# Nanobody substitutions against a microsporidian PPPDE protein

The target is a PPPDE domain-containing protein from Microsporidia, possibly just one domain of it. The site spans helices and loops bearing charged, polar and hydrophobic side chains.

Target sequence: MHNEVVLRVYDLSNGQAKAISKKLLGVQLDGIWHTSIEVFGSEYFFSTQIMKCVPGMTKYGLPVHVHNLGASNKTIVELEEELSKLKKKFNFKTYNVLLNNCNHFSDDVVFFLLEKNLPKYIMEIHESVLRTPLAASFIGMGNQFNPGAE

Starting nanobody: QVQLVESGGGLVQAGGSLRLSCTASGRTSGIQIMAWFRQAPGKERDRVSAILWYVGDTWYHDSVKGRFTISRDNAKNTVYLQMNSLKPEDTAVYYCAAGYGEDAKKAEDYGYWGQGTQVTVSS

Co-folded model of the target and the binder:
């Protein structure tokens, strides 16, 4: 029964991005999304490193959206092997708020488990900011700007 | 999930030029740096040049500065290495590599690799 893949979406801005992002950034954002994947009895996410916790026990409060993405045909062993490989891509040195963040991790995990991508609205935030002059500034901060960090 | 395909290698006389290309395909999100490495027989892979994928900053090994130029075309997901004034000591298999962190320097810091293309510089 643990093979249902559940995406939890948290708004790190607590609604503030929707209210003020156009004024401050020049682009309308509906939230600053952090995401996690619940499967096999655990909640997985990337902050400073790949994290595993009891479902619902993250520091990010209540999710603003919860999506059941379907059942995976993968095993927990296969997932753990994939997570080990993903540590090379998702770690403290490689974090980037626009290019390689928690949502890229969730997207890769969902693709491994289901051959699907995340709901489009999640990654659209990154695409929207990348189309603005602000992109270079955010990219240039590298791993020094991580709003999902503990 | 990322495939890198090199082209442009071959045999050239000393003083000549070659242009290497490397095209990335697949799930390329998260790539922050592309690099060219080379490996002569019996030696480790050494980084020759690198380019930050989005911002375009470049790095060159001292042995190739002034002779090699790395560039990118983000619309084509392609990185190039223009190699001028080639010397016999440039003979090696050249590899394209993709990495996830801006400070990737050693071969183990790179997550994806091409199959390599032979460059042979005859005297």
């Amino acid at each position: 029964m643990h093979n249902e893949v559940v995406l939890r979406v948290y708004d790190l801005s607590n609604g503030q991005a929707k209210a003020i992002s156009k004024k401050l950034l020049g682009v309308q954002l509906d939230g600053i999304w952090h995401t996690s994947i619940e499967v096999f009895g655990s909640e997985y996410f990337f902050s400073t490193q790949i994290m595993k916790c009891v479902p619902g026990m993250t520091k990010y409060g209540l999710p603003v959206h919860v999506h059941n993405l379907g059942a995976s045909n993968k095993t927990i062993v296969e997932l753990e092997e994939e997570l080990s490989k993903l540590k090379k891509k998702f770690n403290f040195k490689t974090y980037n708020v626009l290019l390689n963040n928690c949502n890229h991790f969730s997207d890769d995990v969902v693709f491994f488990l289901l051959e699907k991508n995340l709901p489009k609205y999640i990654m659209e935030i990154h695409e929207s900011v990348l189309r603005t002059p602000l992109a270079a500034s955010f990219i240039g901060m590298g791993n020094q700007f991580n709003p999902g960090a503990e | 999930q990322v495939q890198l395909v090199e082209s442009g290698g071959g045999l050239v006389q000393a003083g000549g030029s070659l242009r290497l290309s490397c095209t990335a395909s697949g799930r390329t999100s998260g790539i922050q740096i592309m690099a060219w490495f080379r490996q002569a027989p019996g030696k480790e892979r050494d980084r020759v040049s690198a380019i930050l994928w989005y911002v375009g900053d470049t790095w060159y090994h001292d042995s190739v500065k002034g002779r090699f130029t790395i560039s990118r075309d983000n619309a084509k997901n392609t990185v190039y290495l223009q190699m001028n004034s080639l010397k016999p000591e440039d003979t090696a298999v050249y590899y394209c590599a993709a990495g996830y962190g801006e400070d990737a320097k050693k071969a183990e810091d790179y997550g994806y690799w091409g199959q390599g293309t032979q460059v042979t510089v005859s005297s």

All structures and binding effects here are computed, not measured. Numbering is sequential along each chain, rather than by an antibody scheme. Substitutions are always in the nanobody, and each mutant is built on and compared with the baseline, the best design so far.

## 1. Arg27 to Met, Val55 to Ile

Q: In CDR1, Arg27 forms salt bridges with target Asp107 and Asp108, rests on Phe111 and hydrogen-bonds to Asn117. In CDR2, Val55 grazes target Ile139. What follows from changing both?

A: Computed binding goes down, and the baseline stays. No reliable pose emerges. Losing the positive charge is a plausible cause, though neither substitution is isolated.

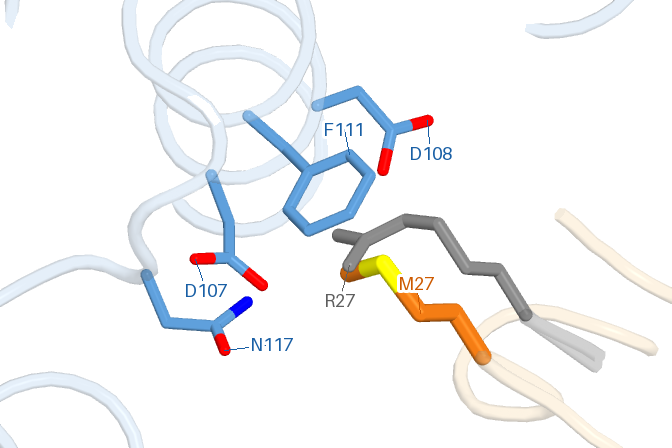
Arg27 to Met near target Asp107, Asp108, Phe111 and Asn117, with the old side chain gray, the new orange and the target blue. These views use one predicted model apiece and draw its polar contacts as dashes; a bond that most other predictions lack is treated as absent in the text.

## 2. Val55 to Ile, Tyr110 to His

Q: Val55 brushes target Ile139, and CDR3's Tyr110 brushes target Lys88. How does this pair fare?

A: Predicted binding is about the same, so neither is kept. Ile55 packs against Ile139, while His110 makes no lasting contact. Ile55 seems tolerated, pointing to Met27 as the previous mutant's problem.

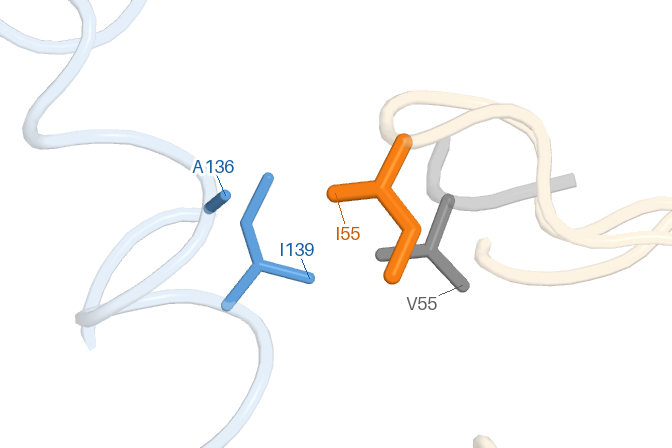
Val55 to Ile beside target Ala136 and Ile139.

## 3. Gly101 to Ala, Glu102 to Gln

Q: In CDR3, Gly101 lightly touches target Lys93 and Thr94, and Glu102 grazes Ile139. What does adding a methyl group and removing a charge do?

A: The pair is expected to enhance affinity and joins the baseline. Ala101 sits against Thr94, and Gln102 hydrogen-bonds to Ile139's backbone, probably through an amide donor that glutamate lacks. Either could be responsible.

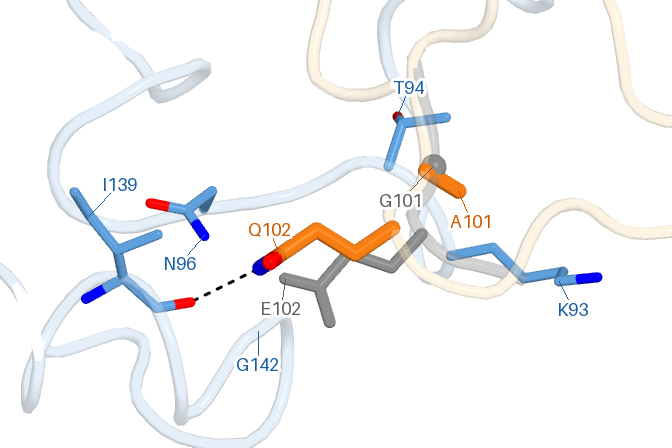
Gly101 to Ala and Glu102 to Gln near target Lys93, Thr94 and Ile139.

## 4. Arg27 to Val, Tyr54 to Met

Q: Arg27 engages target Asp107, Asp108 and Phe111, while CDR2's Tyr54 lies against target Leu99 and Ile139. What happens with smaller, nonpolar replacements?

A: The predicted effect is strongly negative, and both are dropped. The model finds no dependable pose. Valine cannot form salt bridges, and losing the tyrosine ring may add to the cost.

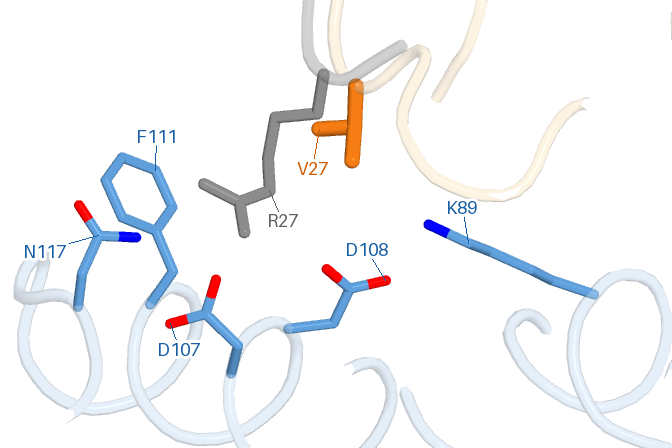
Arg27 to Val near target Asp107, Asp108 and Phe111.

## 5. Gln32 to Asn, Tyr100 to Glu

Q: CDR1's Gln32 hydrogen-bonds to the backbone of target Thr94 and contacts Asn96 and Leu99. CDR3's Tyr100 packs against target Lys89 and Thr94. How do a shorter amide and an acid compare?

A: This mutant is far less likely to bind, by the model, and is discarded. Its placement is uncertain. Asparagine may fall short of the backbone, and glutamate lacks a ring for packing.

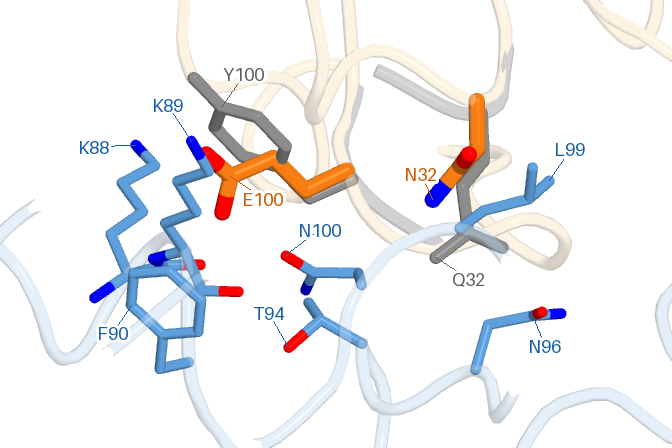
Gln32 to Asn and Tyr100 to Glu, overlaid on the earlier pose, near target Lys89, Thr94, Asn96 and Leu99.

## 6. Gly30 to Leu, Tyr100 to Glu

Q: CDR1's Gly30 now only skims target Lys89, Leu99 and Asn100, and Tyr100 rests on Lys89 and Thr94. What comes of this combination?

A: Computed binding falls sharply, leaving the baseline unchanged. No convincing pose appears. Leucine might crowd the loop, but Glu100, shared with the previous mutant, could suffice.

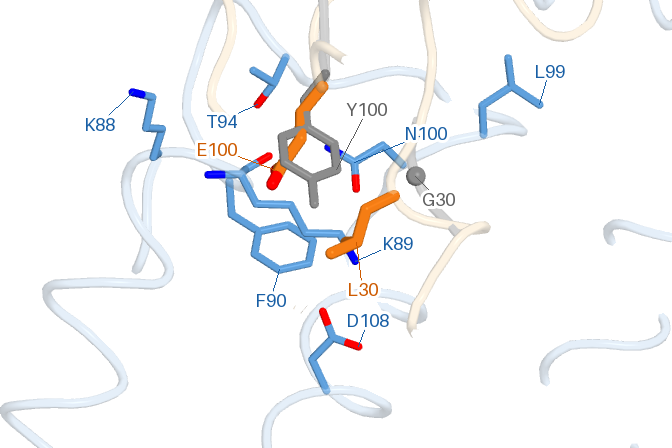
Gly30 to Leu and Tyr100 to Glu, overlaid on the earlier pose, near target Lys89, Thr94, Leu99 and Asn100.

## 7. Ser29 to Thr, Val55 to Leu

Q: CDR1's Ser29 hydrogen-bonds through its backbone to target Lys89, and Val55 now leans on Ile139. What do slightly larger residues do?

A: They are predicted to strengthen binding, and both carry forward. Thr29 keeps the backbone bond, while Leu55 reaches Ala136 as well as Ile139. Broader hydrophobic contact may help, though Thr29 could also contribute.

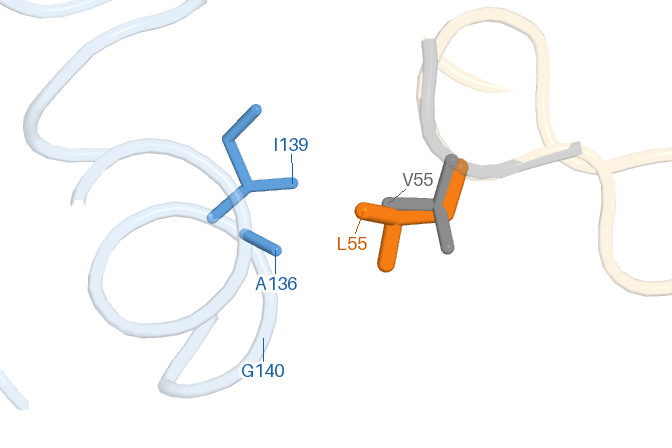
Val55 to Leu beside target Ala136, Ile139 and Gly140.

## 8. Leu55 to Trp

Q: Leu55 covers target Ala136 and Ile139. What does a large aromatic ring do here?

A: It is expected to reduce affinity greatly, so leucine stays. No reliable pose remains. A spot that accepts valine, isoleucine and leucine is probably too tight for tryptophan.

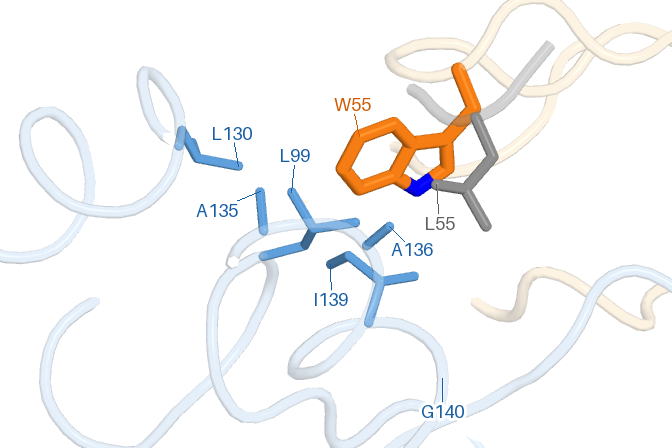
Leu55 to Trp near target Leu99, Ala136, Ile139 and Gly140.

## 9. Arg27 to His

Q: Arg27 pairs with target Asp107 and Asp108 and lies on Phe111. How does histidine compare?

A: Computed binding drops steeply, and arginine stays. His27 only grazes target Lys89 and Asp108. Shorter and mostly neutral, it apparently cannot replace the salt bridges.

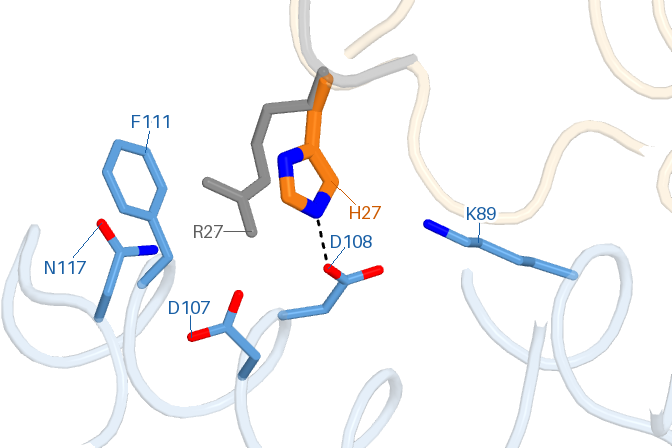
Arg27 to His near target Lys89, Asp107, Asp108 and Phe111.

## 10. Gly111 to Val

Q: The nanobody's Gly111, in CDR3, makes glancing contact with target Lys88. What does a branched side chain change?

A: The predicted effect is positive, and Val111 enters the baseline. It packs against Lys88, presumably along the lysine's hydrocarbon stem, and may also stiffen CDR3.

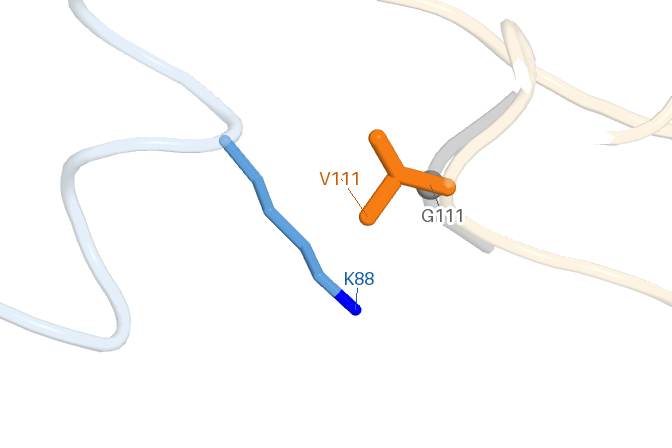
Gly111 to Val beside target Lys88.

## 11. Gly30 to Thr, Tyr100 to Leu

Q: Gly30 skims target Lys89, Leu99 and Asn100, while Tyr100 contacts Lys89 and Thr94. How does this pairing fare?

A: It is predicted to weaken binding severely and is set aside. The model cannot place it confidently. Crowding at position 30 and the missing ring at 100 are both possible causes.

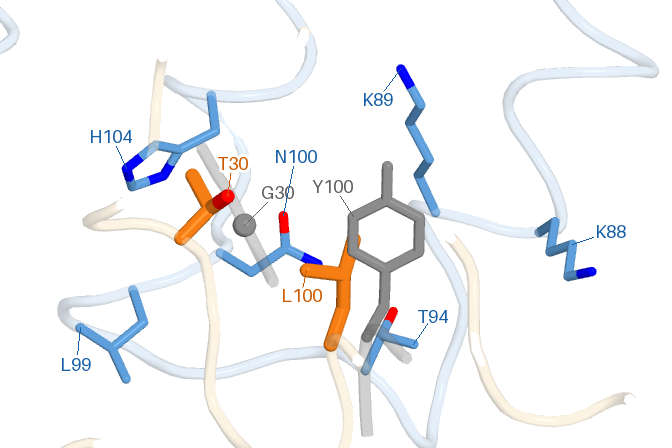
Gly30 to Thr and Tyr100 to Leu near target Lys89, Thr94, Leu99 and Asn100.

## 12. Ala101 to Met

Q: Ala101 sits against target Lys93 and Thr94. Does extra length matter?

A: Computed binding is essentially unchanged, so alanine remains. Met101 touches the same residues, suggesting there is room here but little to gain.

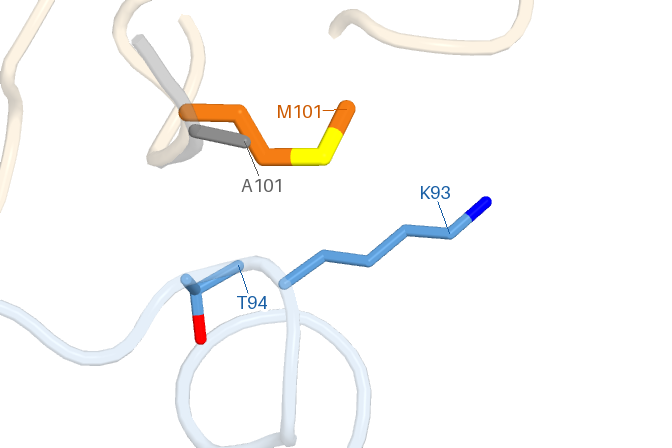
Ala101 to Met beside target Lys93 and Thr94.

## 13. Tyr100 to Met

Q: Tyr100 rests on target Lys89 and Thr94. What happens with a flexible hydrophobic chain?

A: The mutant is much less likely to bind, by the model, and tyrosine stays. Met100 keeps those contacts, but the nanobody's Thr29 loses its backbone bond to Lys89. The ring may hold that lysine in position, which would also fit the glutamate and leucine mutants.

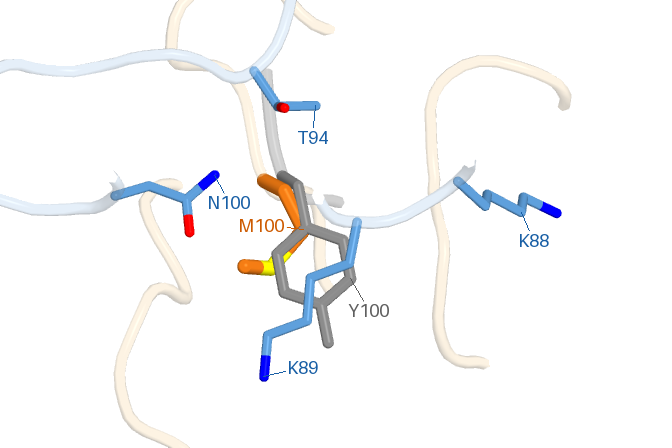
Tyr100 to Met near target Lys88, Lys89 and Thr94.

## 14. Lys105 to Glu, Ala107 to Pro

Q: Neither CDR3 residue touches the target consistently. What do a charge reversal and a proline do?

A: The predicted effect is neutral, and neither is adopted. Both new residues also stay off the interface, which probably explains it.

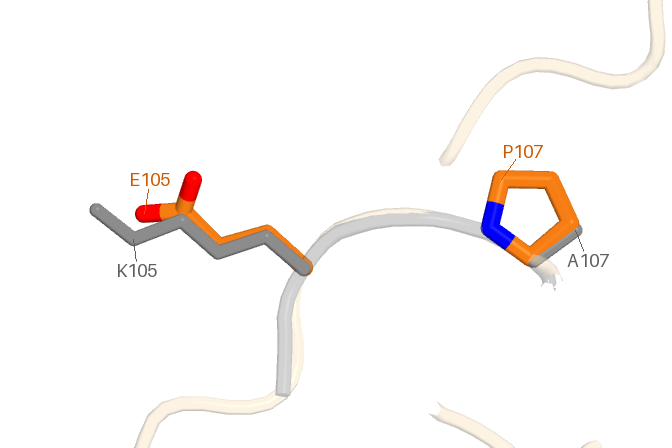
Lys105 to Glu and Ala107 to Pro, with no target residue near enough to draw.

## 15. Arg27 to Met, Thr29 to Lys

Q: Arg27 engages target Asp107, Asp108 and Phe111, and Thr29's backbone bonds to Lys89. What if the positive charge moves along CDR1?

A: The pair is expected to reduce affinity and is not retained. Met27 has no persistent contact, while Lys29 keeps the backbone bond but gains no salt bridge. The charge seems useful specifically at position 27.

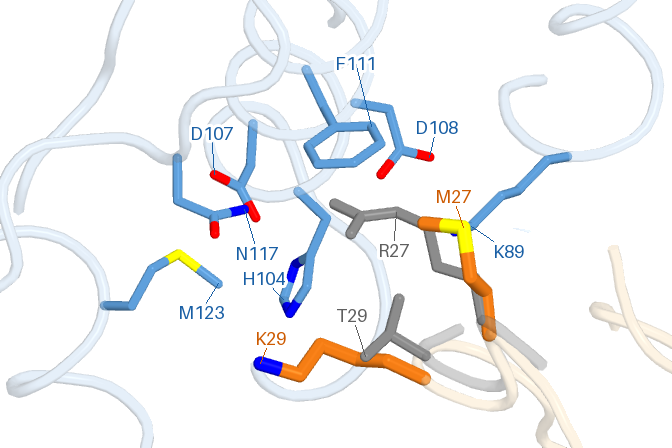
Arg27 to Met and Thr29 to Lys near target Lys89, Asp107, Asp108 and Phe111.

## 16. Trp53 to Pro

Q: CDR2's Trp53 has no stable target contact. What does proline do?

A: Computed binding goes up, and Pro53 is kept. It makes no lasting contact either, although the nanobody's Gln32 regains packing against target Asn96. Contacts hardly explain the result; a change in loop shape is possible.

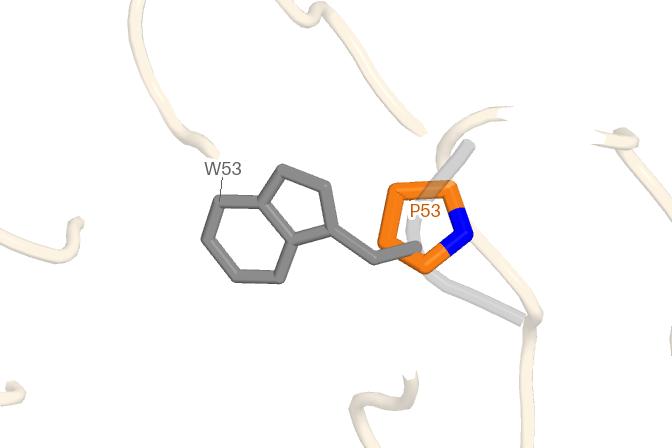
Trp53 to Pro, with no target residue close enough to show.

## What this target wants

The best design carries Thr29, Pro53, Leu55, Ala101, Gln102 and Val111. It is predicted to bind far better than the start, with a confidently modelled interface.

Final nanobody: QVQLVESGGGLVQAGGSLRLSCTASGRTTGIQIMAWFRQAPGKERDRVSAILPYLGDTWYHDSVKGRFTISRDNAKNTVYLQMNSLKPEDTAVYYCAAGYAQDAKKAEDYVYWGQGTQVTVSS

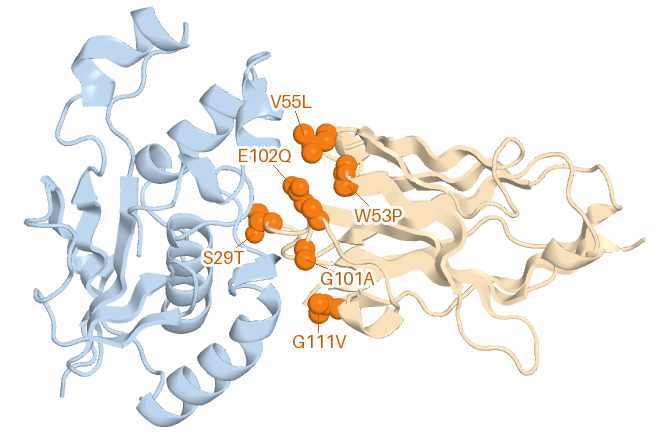
The final complex, with the target pale blue, the nanobody pale orange and side chains that differ from the start as orange spheres.

The predictions favor a long, positive arginine at nanobody position 27, facing target Asp107, Asp108 and Phe111. They also favor tyrosine at 100 against target Lys89 and Thr94, with position 29 bonding to that same lysine. Position 55 suits a medium-sized aliphatic side chain over target Ala136 and Ile139, and alanine suffices at 101, beside target Lys93.

The nanobody's Gln32, bonded to target Thr94's backbone, and Tyr54, on target Leu99, look worth keeping, as does Gly30, though none is tested alone. Pro53 and Val111 each improve computed binding, but neither they nor Gln102 are among the final model's main contacts.

The predictions argue against removing the charge at 27, giving up the ring at 100, or placing a side chain as bulky as tryptophan at 55.